Student: The surface this nanobody covers is mostly β-strand, with exposed hydrophobic side chains among lysines and glutamates. It belongs to a DNA ligase D 3'-phosphoesterase domain-containing protein.

Target sequence: MPTFVVHEHWATAHHFDFRLEMDGVLKSWAVPKGPPLESGTKRLAIAVEDHALEYGSFEGTIPEGGYGAGKVTIWDRGEYVLMEREPHMILIDIQGARLRGPYVLIFMKEERGQEQWLLFKKSS

Starting nanobody: EVQLVESGGGLVQPGRSLTLSCAASGFDAADSFVGWYRQAPGKQRELVAAILDDSTFYADSVKGRFTISRDNAKNSIYLQMNSLRPEDTALYYCAAMDDTTYSLYWGQGTQVTVSS

The predicted pose of the binder on its target:
């Protein structure tokens, strides 16, 4: 089964990175408030660059020198089942320590080359 | 067979209201994701309003003016659009997910034109 990882990042602004193993890379979204733990909660998720699969096990401090510097920890990880993938929607069943059950990413819009999505925990 | 059919679009003056309707057939839209997207000429499709379980989402550009609703008895989804502006001019699409197949379905769209 494909893997997921949520990195917690203490940079200039504290945020979370939600990453899914897809197409041989970690498809990644910045989630400023973190992935939702409660059913019915929705979070802004901003698509960012893909990462190499081996980055999913990274923890440590990224030296200064630009954006991305700061402490990175693994906040959650595990596997997921891909239930549906469309250009405007990704439905998954997450099997993590903190995140469990059906989650959906819903495309909202693209603005200045940046895709904005909703990350939503569905009720089961 | 799954089908979504929008209706209620048209030409209206700024400040007026319209109600869009979307009739779903071939699946039950209750308790699933339902939403309205719009696409203006030369722009990408954007989410306008959605119902996600028991909560709603609205794009910032329409908050306080548009209301999404669902009538489970009619298997229908609505968008009440008040205080329409020229920038609301777009082709409006209904979208709904079938929770049994997890497929996202789209209607063909209904045109809304807001012009003096």
């Amino acid at each position: 089964m494909p893997t997921f990882v949520v990195h917690e990042h203490w940079a200039t602004a504290h945020h979370f990175d939600f990453r899914l193993e897809m197409d041989g890379v970690l498809k990644s979204w910045a989630v400023p408030k973190g992935p939702p733990l409660e059913s019915g909660t929705k979070r802004l998720a901003i698509a960012v660059e893909d990462h190499a699969l081996e980055y999913g096990s990274f923890e440590g401090t990224i030296p200064e020198g630009g954006y991305g510097a700061g402490k990175v920890t693994i906040w959650d990880r595990g596997e997921y089942v891909l239930m549906e993938r469309e250009p405007h929607m990704i439905l998954i069943d997450i099997q993590g320590a903190r995140l469990r059950g059906p989650y959906v990413l819903i495309f909202m819009k693209e603005e200045r080359g940046q895709e904005q999505w909703l990350l939503f925990k569905k009720s089961s | 067979e799954v089908q979504l059919v929008e209706s209620g679009g048209g030409l209206v003056q700024p400040g007026r209201s319209l109600t869009l309707s979307c009739a779903a057939s071939g699946f039950d839209a209750a308790d699933s994701f339902v939403g309205w997207y719009r696409q203006a000429p030369g722009k990408q499709r954007e989410l306008v309003a959605a119902i996600l379980d028991d909560s709603t989402f609205y794009a910032d550009s329409v908050k306080g003016r548009f209301t999404i609703s669902r009538d489970n008895a009619k298997n229908s989804i609505y968008l009440q659009m008040n205080s329409l502006r020229p920038e609301d001019t777009a082709l409006y699409y209904c979208a709904a997910m079938d929770d049994t197949t997890y497929s996202l379905y789209w209607g063909q769209g209904t045109q809304v034109t807001v012009s003096s």

How do the two meet?

Tutor: Structures and outcomes here are all computed, with no assay behind them. Numbering runs sequentially along each chain, not by an antibody scheme. The binder's CDR1 and CDR2 cover target I106, M108, L118 and F120, while CDR3 lies over target M83, M89 and L91. The framework joins in, with binder Y37 and L47 hydrogen-bonding to the target's backbone. This design is the incumbent until a trial beats it.

Student: Where does A29V, in CDR1, belong: stronger binder, weaker binder, or no change?

Tutor: No change is predicted. Neither alanine nor valine keeps up any contact with the target, so the extra bulk presumably has nothing to act on. A29 stays.

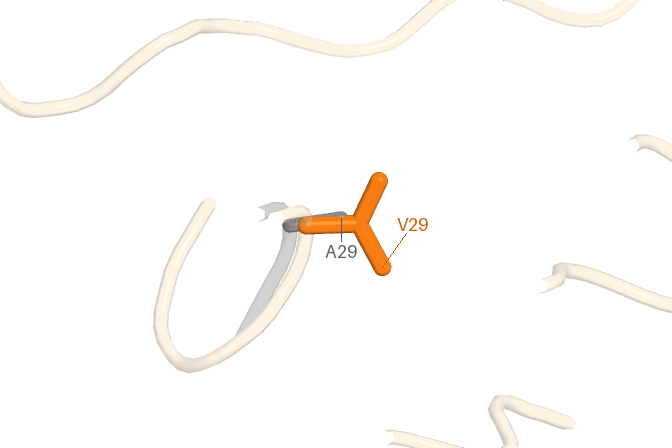
Binder mutation A29V, with the old side chain gray and the new one orange; target residues, blue in close-ups, are too distant to appear here. Only one of the repeated predictions is pictured each time, with dashes for its possible hydrogen bonds; a bond that most other predictions lack is treated as absent in the text.

Student: Is binding preserved, improved, or reduced following L104Y in CDR3?

Tutor: Sharply reduced, by prediction. The leucine rests against target E86 and M89. Tyrosine is larger and has a polar tip, so it may fit poorly, but the variant cannot be placed reliably enough to tell.

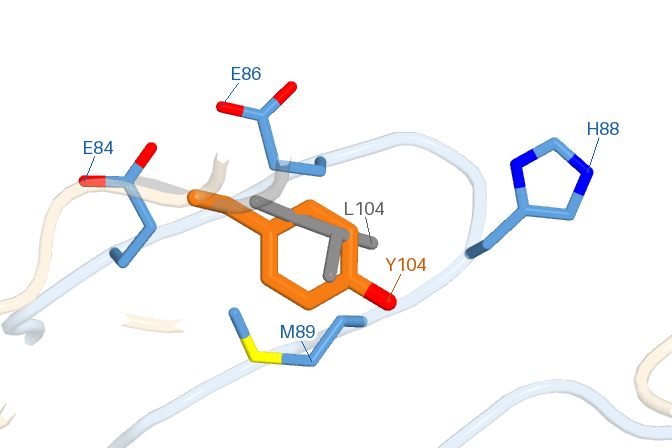
L104Y beside target E84, E86, H88 and M89.

Student: Is F57L, in CDR2, favourable or unfavourable for binding?

Tutor: It is predicted to be very unfavourable. The ring lies against target K42, M108 and L118, and with leucine no trustworthy arrangement of the complex emerges. A smaller, branched side chain probably cannot span that patch.

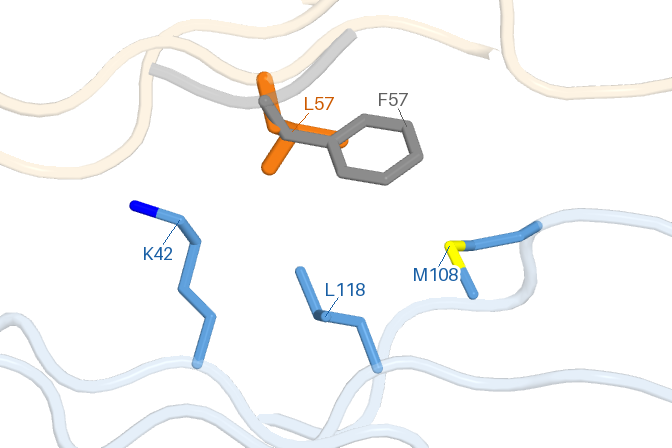
F57L with target K42, M108 and L118.

Student: What about Y102V in CDR3? Worth it?

Tutor: Probably not; binding is predicted to fall steeply. The tyrosine covers target M83, E84 and L91. Valine may be too short to reach them, though this variant's position on the target is too uncertain to check.

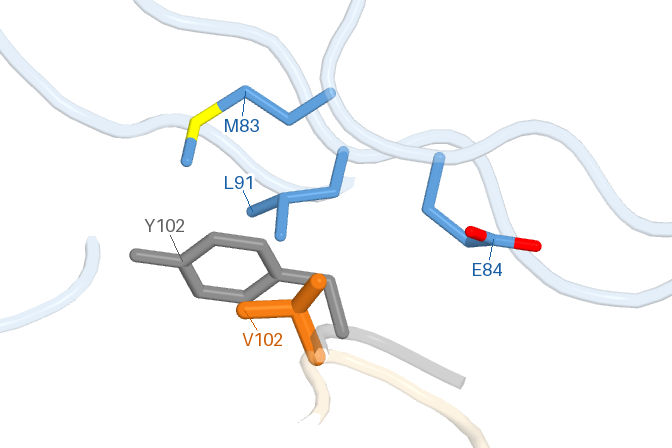
Y102V near target M83, E84 and L91.

Student: How does Y102W fare against the incumbent?

Tutor: It is predicted to fare worse. Tryptophan keeps target M83 and L91 and reaches the target's P102, but gives up E84. A bigger ring apparently does not make up for tyrosine's particular fit.

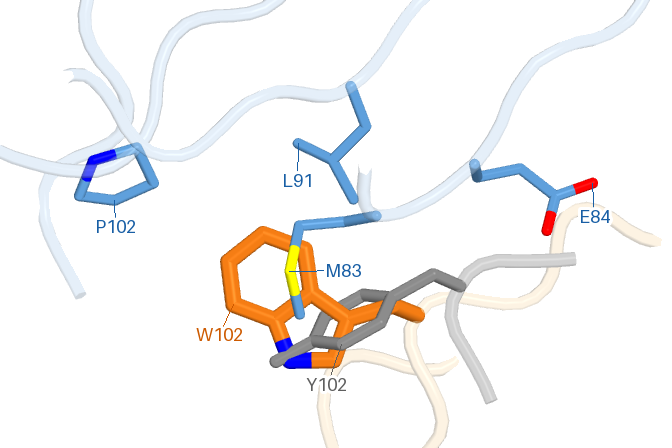
Y102W among target M83, E84, L91 and P102.

Student: Would you class Y102M as stronger, weaker, or unchanged?

Tutor: A weaker binder, as modelled. Flexible methionine still meets target M83 and L91, but it too misses E84. Elsewhere, binder F33 picks up target M89, while the backbone of binder T56 loses its hydrogen bond to target K42, so the cost may not be purely local.

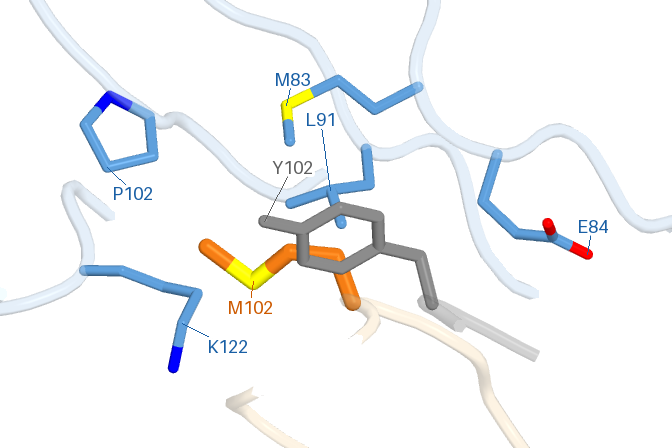
Y102M with target M83, E84, L91, P102 and K122.

Student: Does L104F in CDR3 preserve, improve, or reduce binding?

Tutor: It reduces predicted binding. Phenylalanine touches target E86 and M89 just as leucine does, yet the bond from binder T56 to target K42 drops out. Since this ring has no hydroxyl, bulk or shape is the likelier trouble shared with tyrosine.

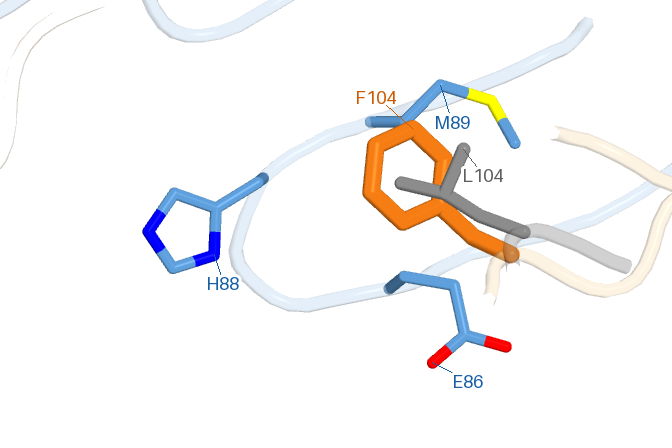
L104F next to target E86, H88 and M89.

Student: Is L52I, in CDR2, favourable or unfavourable?

Tutor: Neither; the prediction looks neutral. Leucine contacts target I106 and F120, whereas isoleucine contacts K42 and F120, and binder D53 slips off F120. A hydrophobe of equal size seems tolerated, but with no gain, L52 stays.

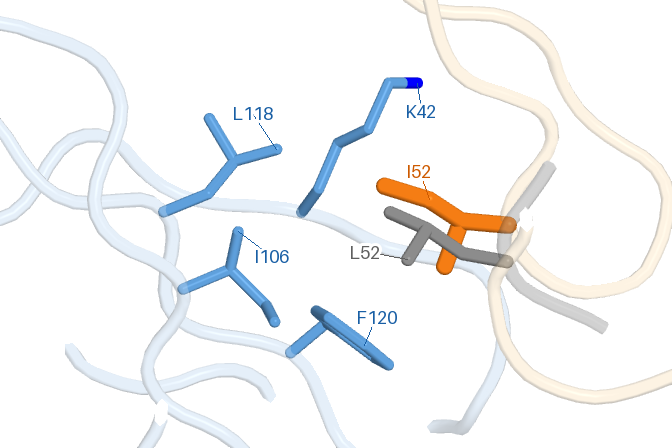
L52I amid target K42, I106, L118 and F120.

Student: Would F33Y in CDR1 be worth making?

Tutor: Probably not; a large loss of binding is predicted. Phenylalanine sits against target I106, and the tyrosine variant finds no dependable placement. The added hydroxyl may end up in greasy surroundings without a hydrogen-bond partner.

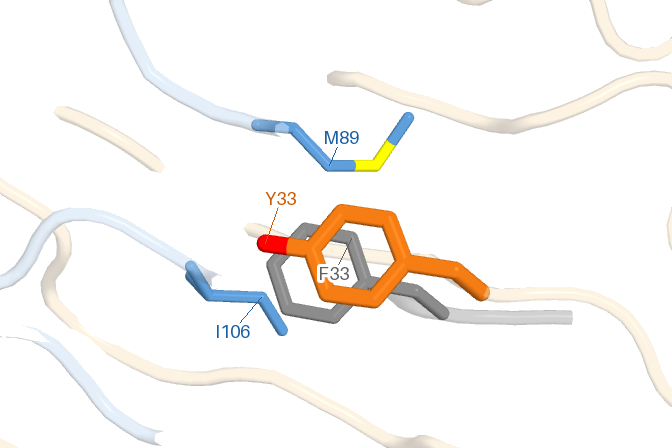
F33Y near target M89 and I106.

Student: How does L52F compare with the incumbent?

Tutor: Worse, in the prediction. The ring keeps target F120 but loses I106, although binder S55 gains a hydrogen bond to the backbone of target G40. Isoleucine also loses I106 at no evident cost, so the ring's size or shape seems a better explanation than that contact alone.

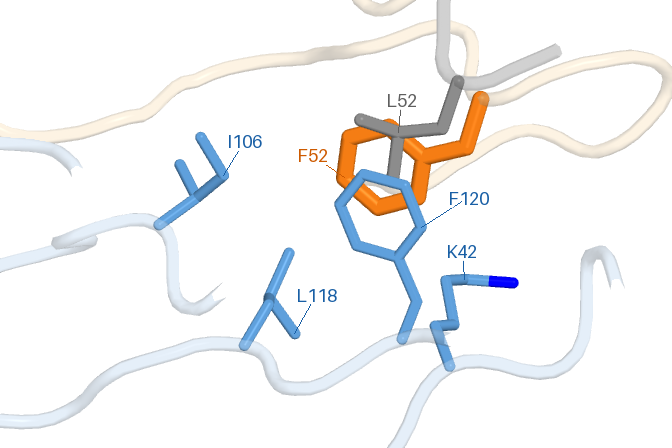
L52F with target K42, I106, L118 and F120.

Student: Which bin takes Y102L: stronger, weaker, or no change?

Tutor: Weaker predicted binding. Leucine holds target M83 and L91 without tyrosine's contact to E84, and binder D53 comes away from target F120. Covering only the hydrophobic part of this patch appears insufficient.

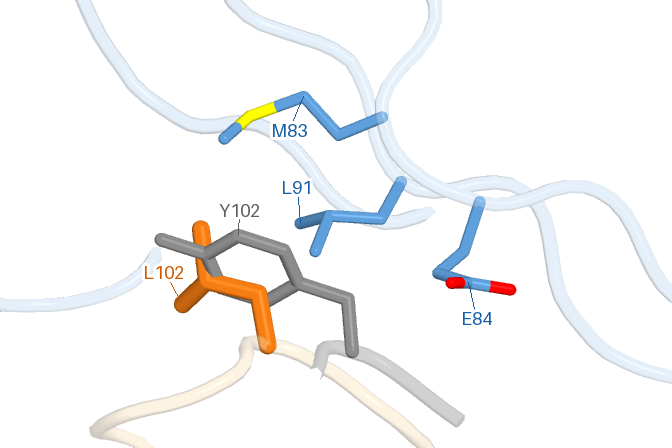
Y102L beside target M83, E84 and L91.

Student: And after Y102I, is binding preserved, improved, or reduced?

Tutor: It is expected to be reduced. Isoleucine keeps and loses the same contacts as leucine. Every replacement here that can be placed misses target E84, which suggests that tyrosine suits the site by pairing a ring for M83 and L91 with a polar end tolerated beside the acid.

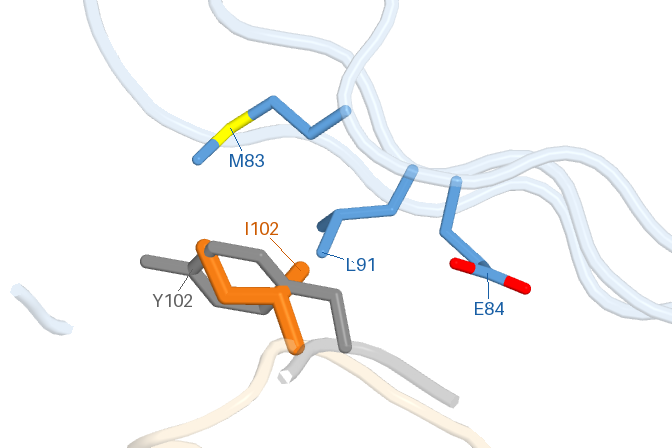
Y102I beside target M83, E84 and L91.

Student: Would you call S55Y, in CDR2, favourable or unfavourable?

Tutor: Unfavourable, as computed. Serine only grazes target G40, K42 and F120, while tyrosine settles onto G40 and F120. Binder F33 and M97 also gain target M89 and L91 respectively, though binder D53 loses F120. The contacts do not readily explain the decline; touching more need not mean fitting better.

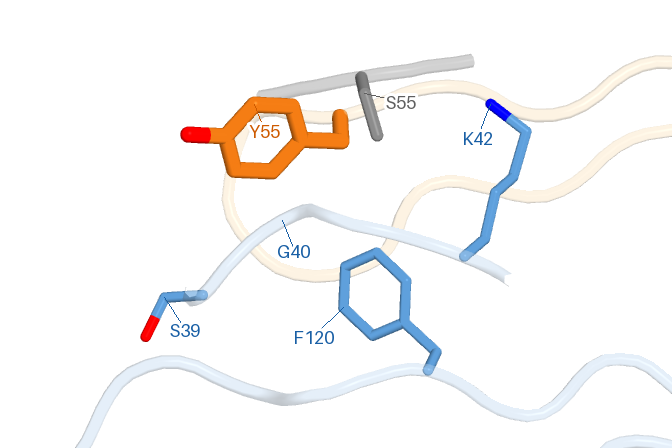
S55Y with target S39, G40, K42 and F120.

Student: How about D53R, also in CDR2? Worth it?

Tutor: Probably not; predicted binding drops a long way. Aspartate leans on target F120 and hydrogen-bonds to both the backbone and side chain of S123. With arginine, the complex has no convincing arrangement. Plausibly, it cannot accept those bonds, and its positive charge is unwelcome near target K122.

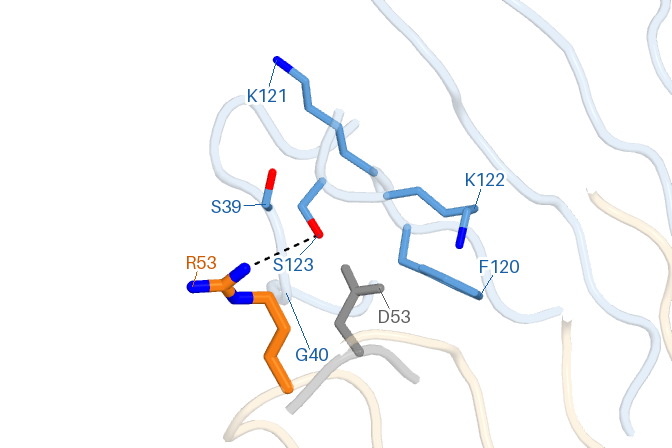
D53R near target S39, G40, F120, K121, K122 and S123.

Student: How does S103K, in CDR3, fare beside the incumbent?

Tutor: Far better, by prediction, and it becomes the new incumbent. Lysine, like serine, merely brushes target E86, and the only added contact is between binder Y37 and target H88. That hardly explains so large a gain. Longer-range attraction to target E84 and E86 is a reasonable inference, but no salt bridge from the lysine appears.

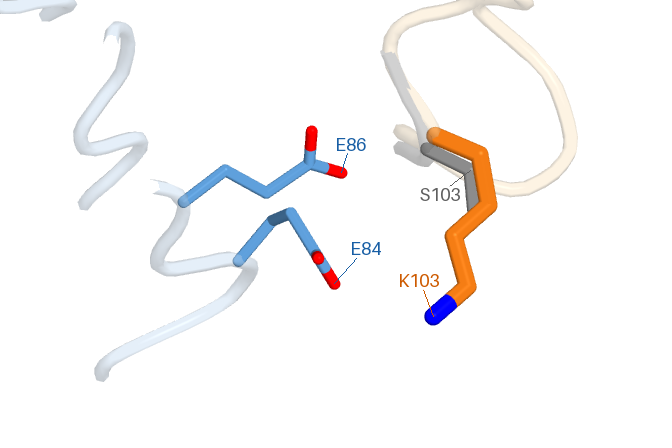
S103K near target E84 and E86.

Student: With K103 carried forward, is D53E a stronger binder, a weaker one, or no different?

Tutor: Stronger, as modelled, so the incumbent now has S103K/D53E. Glutamate retains the contact with target F120 and the hydrogen bonds to S123, and it also lies against K122. Binder S55 gains a hydrogen bond to target K42. The extra methylene seems to add reach while keeping a charge suited to this lysine-bearing stretch.

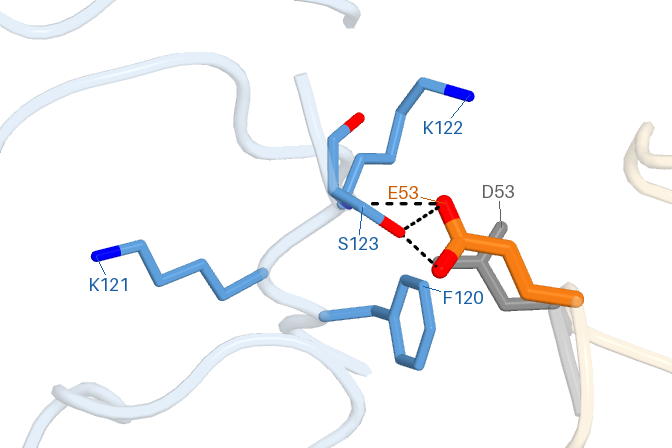
D53E alongside target F120, K121, K122 and S123.

Student: Is binding preserved, improved, or reduced by T101S in CDR3?

Tutor: Preserved, according to the prediction. Neither residue engages the target consistently, so removing a methyl group probably matters little. The incumbent keeps T101.

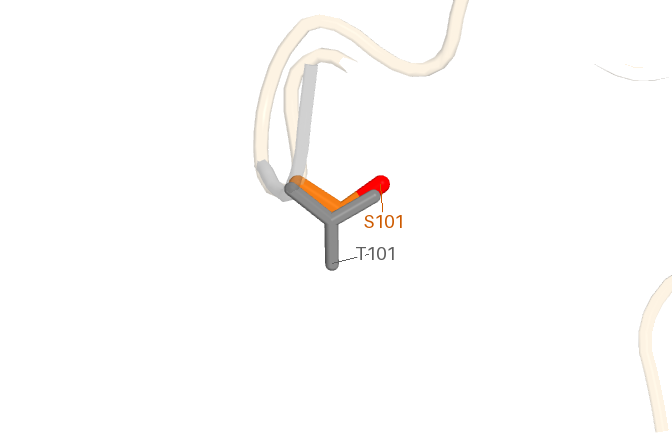
T101S, with no target residue near enough to draw.

Student: On the S103K/D53E incumbent, is L104Y favourable or unfavourable?

Tutor: The prediction is unfavourable, so L104 stays. Here leucine contacts target M89 and hydrogen-bonds through its backbone to E86. Tyrosine touches both but lacks that bond. Binder Y37 gains target F107, binder K103 forms a salt bridge with target E84, and binder E53 replaces D99 in the bridge to target K122. Those additions evidently do not compensate, which again suggests that a ring fits less well than leucine.

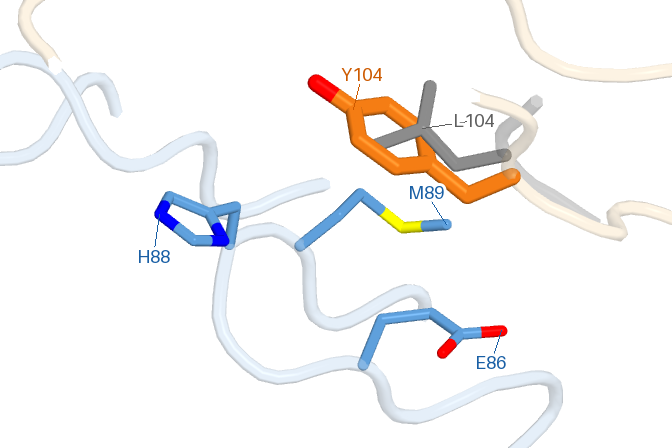
L104Y with target E86, H88 and M89.

Student: Is S55G in CDR2 worth making?

Tutor: Probably not; binding is predicted to fall heavily. Serine's hydrogen bond to target K42 disappears, and glycine makes no lasting contact. Its binder neighbours rearrange too: L52 trades target I106 for K42, E53 leaves target F120 and forms a salt bridge with K122, and D54 meets target G40. Both the missing hydroxyl and a looser loop could contribute.

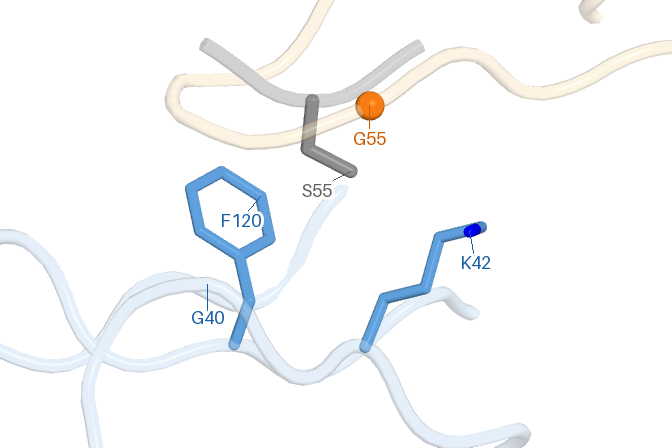
S55G near target G40, K42 and F120.

Student: Which design comes out best overall?

Tutor: The one carrying D53E/S103K. It is predicted to bind far better than the start, and its interface is modelled with confidence.

Final sequence: EVQLVESGGGLVQPGRSLTLSCAASGFDAADSFVGWYRQAPGKQRELVAAILEDSTFYADSVKGRFTISRDNAKNSIYLQMNSLRPEDTALYYCAAMDDTTYKLYWGQGTQVTVSS

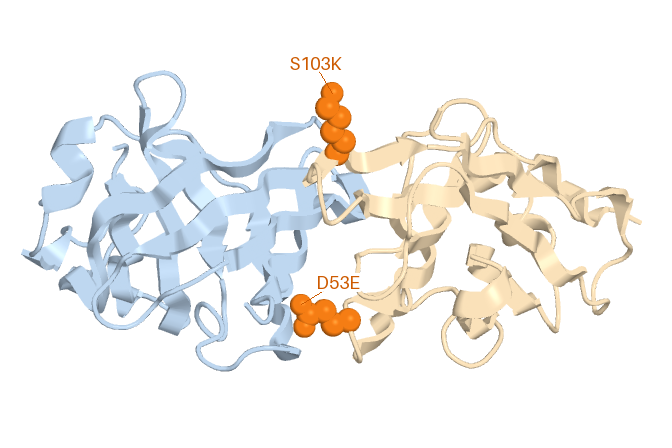
The whole final complex, with the target pale blue, the binder pale orange and the changed side chains, E53 and K103, as orange spheres.

Student: So what does this target want from a binder?

Tutor: The predictions favour closely fitted hydrophobic side chains across the strands. That means phenylalanine at binder 33 for target I106 and at 57 for target M108 and L118, leucine or isoleucine at 52 for target F120, tyrosine at 102 for target M83, E84 and L91, and leucine at 104 for target M89.

Around them, the predictions favour complementary polar groups: glutamate at binder 53 by target K122 and S123, serine at 55 for target K42, and lysine at 103 near target E84 and E86. Binder Y37, Q44, E46, L47, T56, M97, D99 and W106 also make contacts, but no trial tests their preferences.

They argue against rings at binder 52 or 104, tyrosine at 33, leucine at 57, arginine at 53, glycine or tyrosine at 55, and swapping Y102 for any of the hydrophobes tried. Small mutations at 29 and 101, which lack steady contact with the target, are expected to offer little.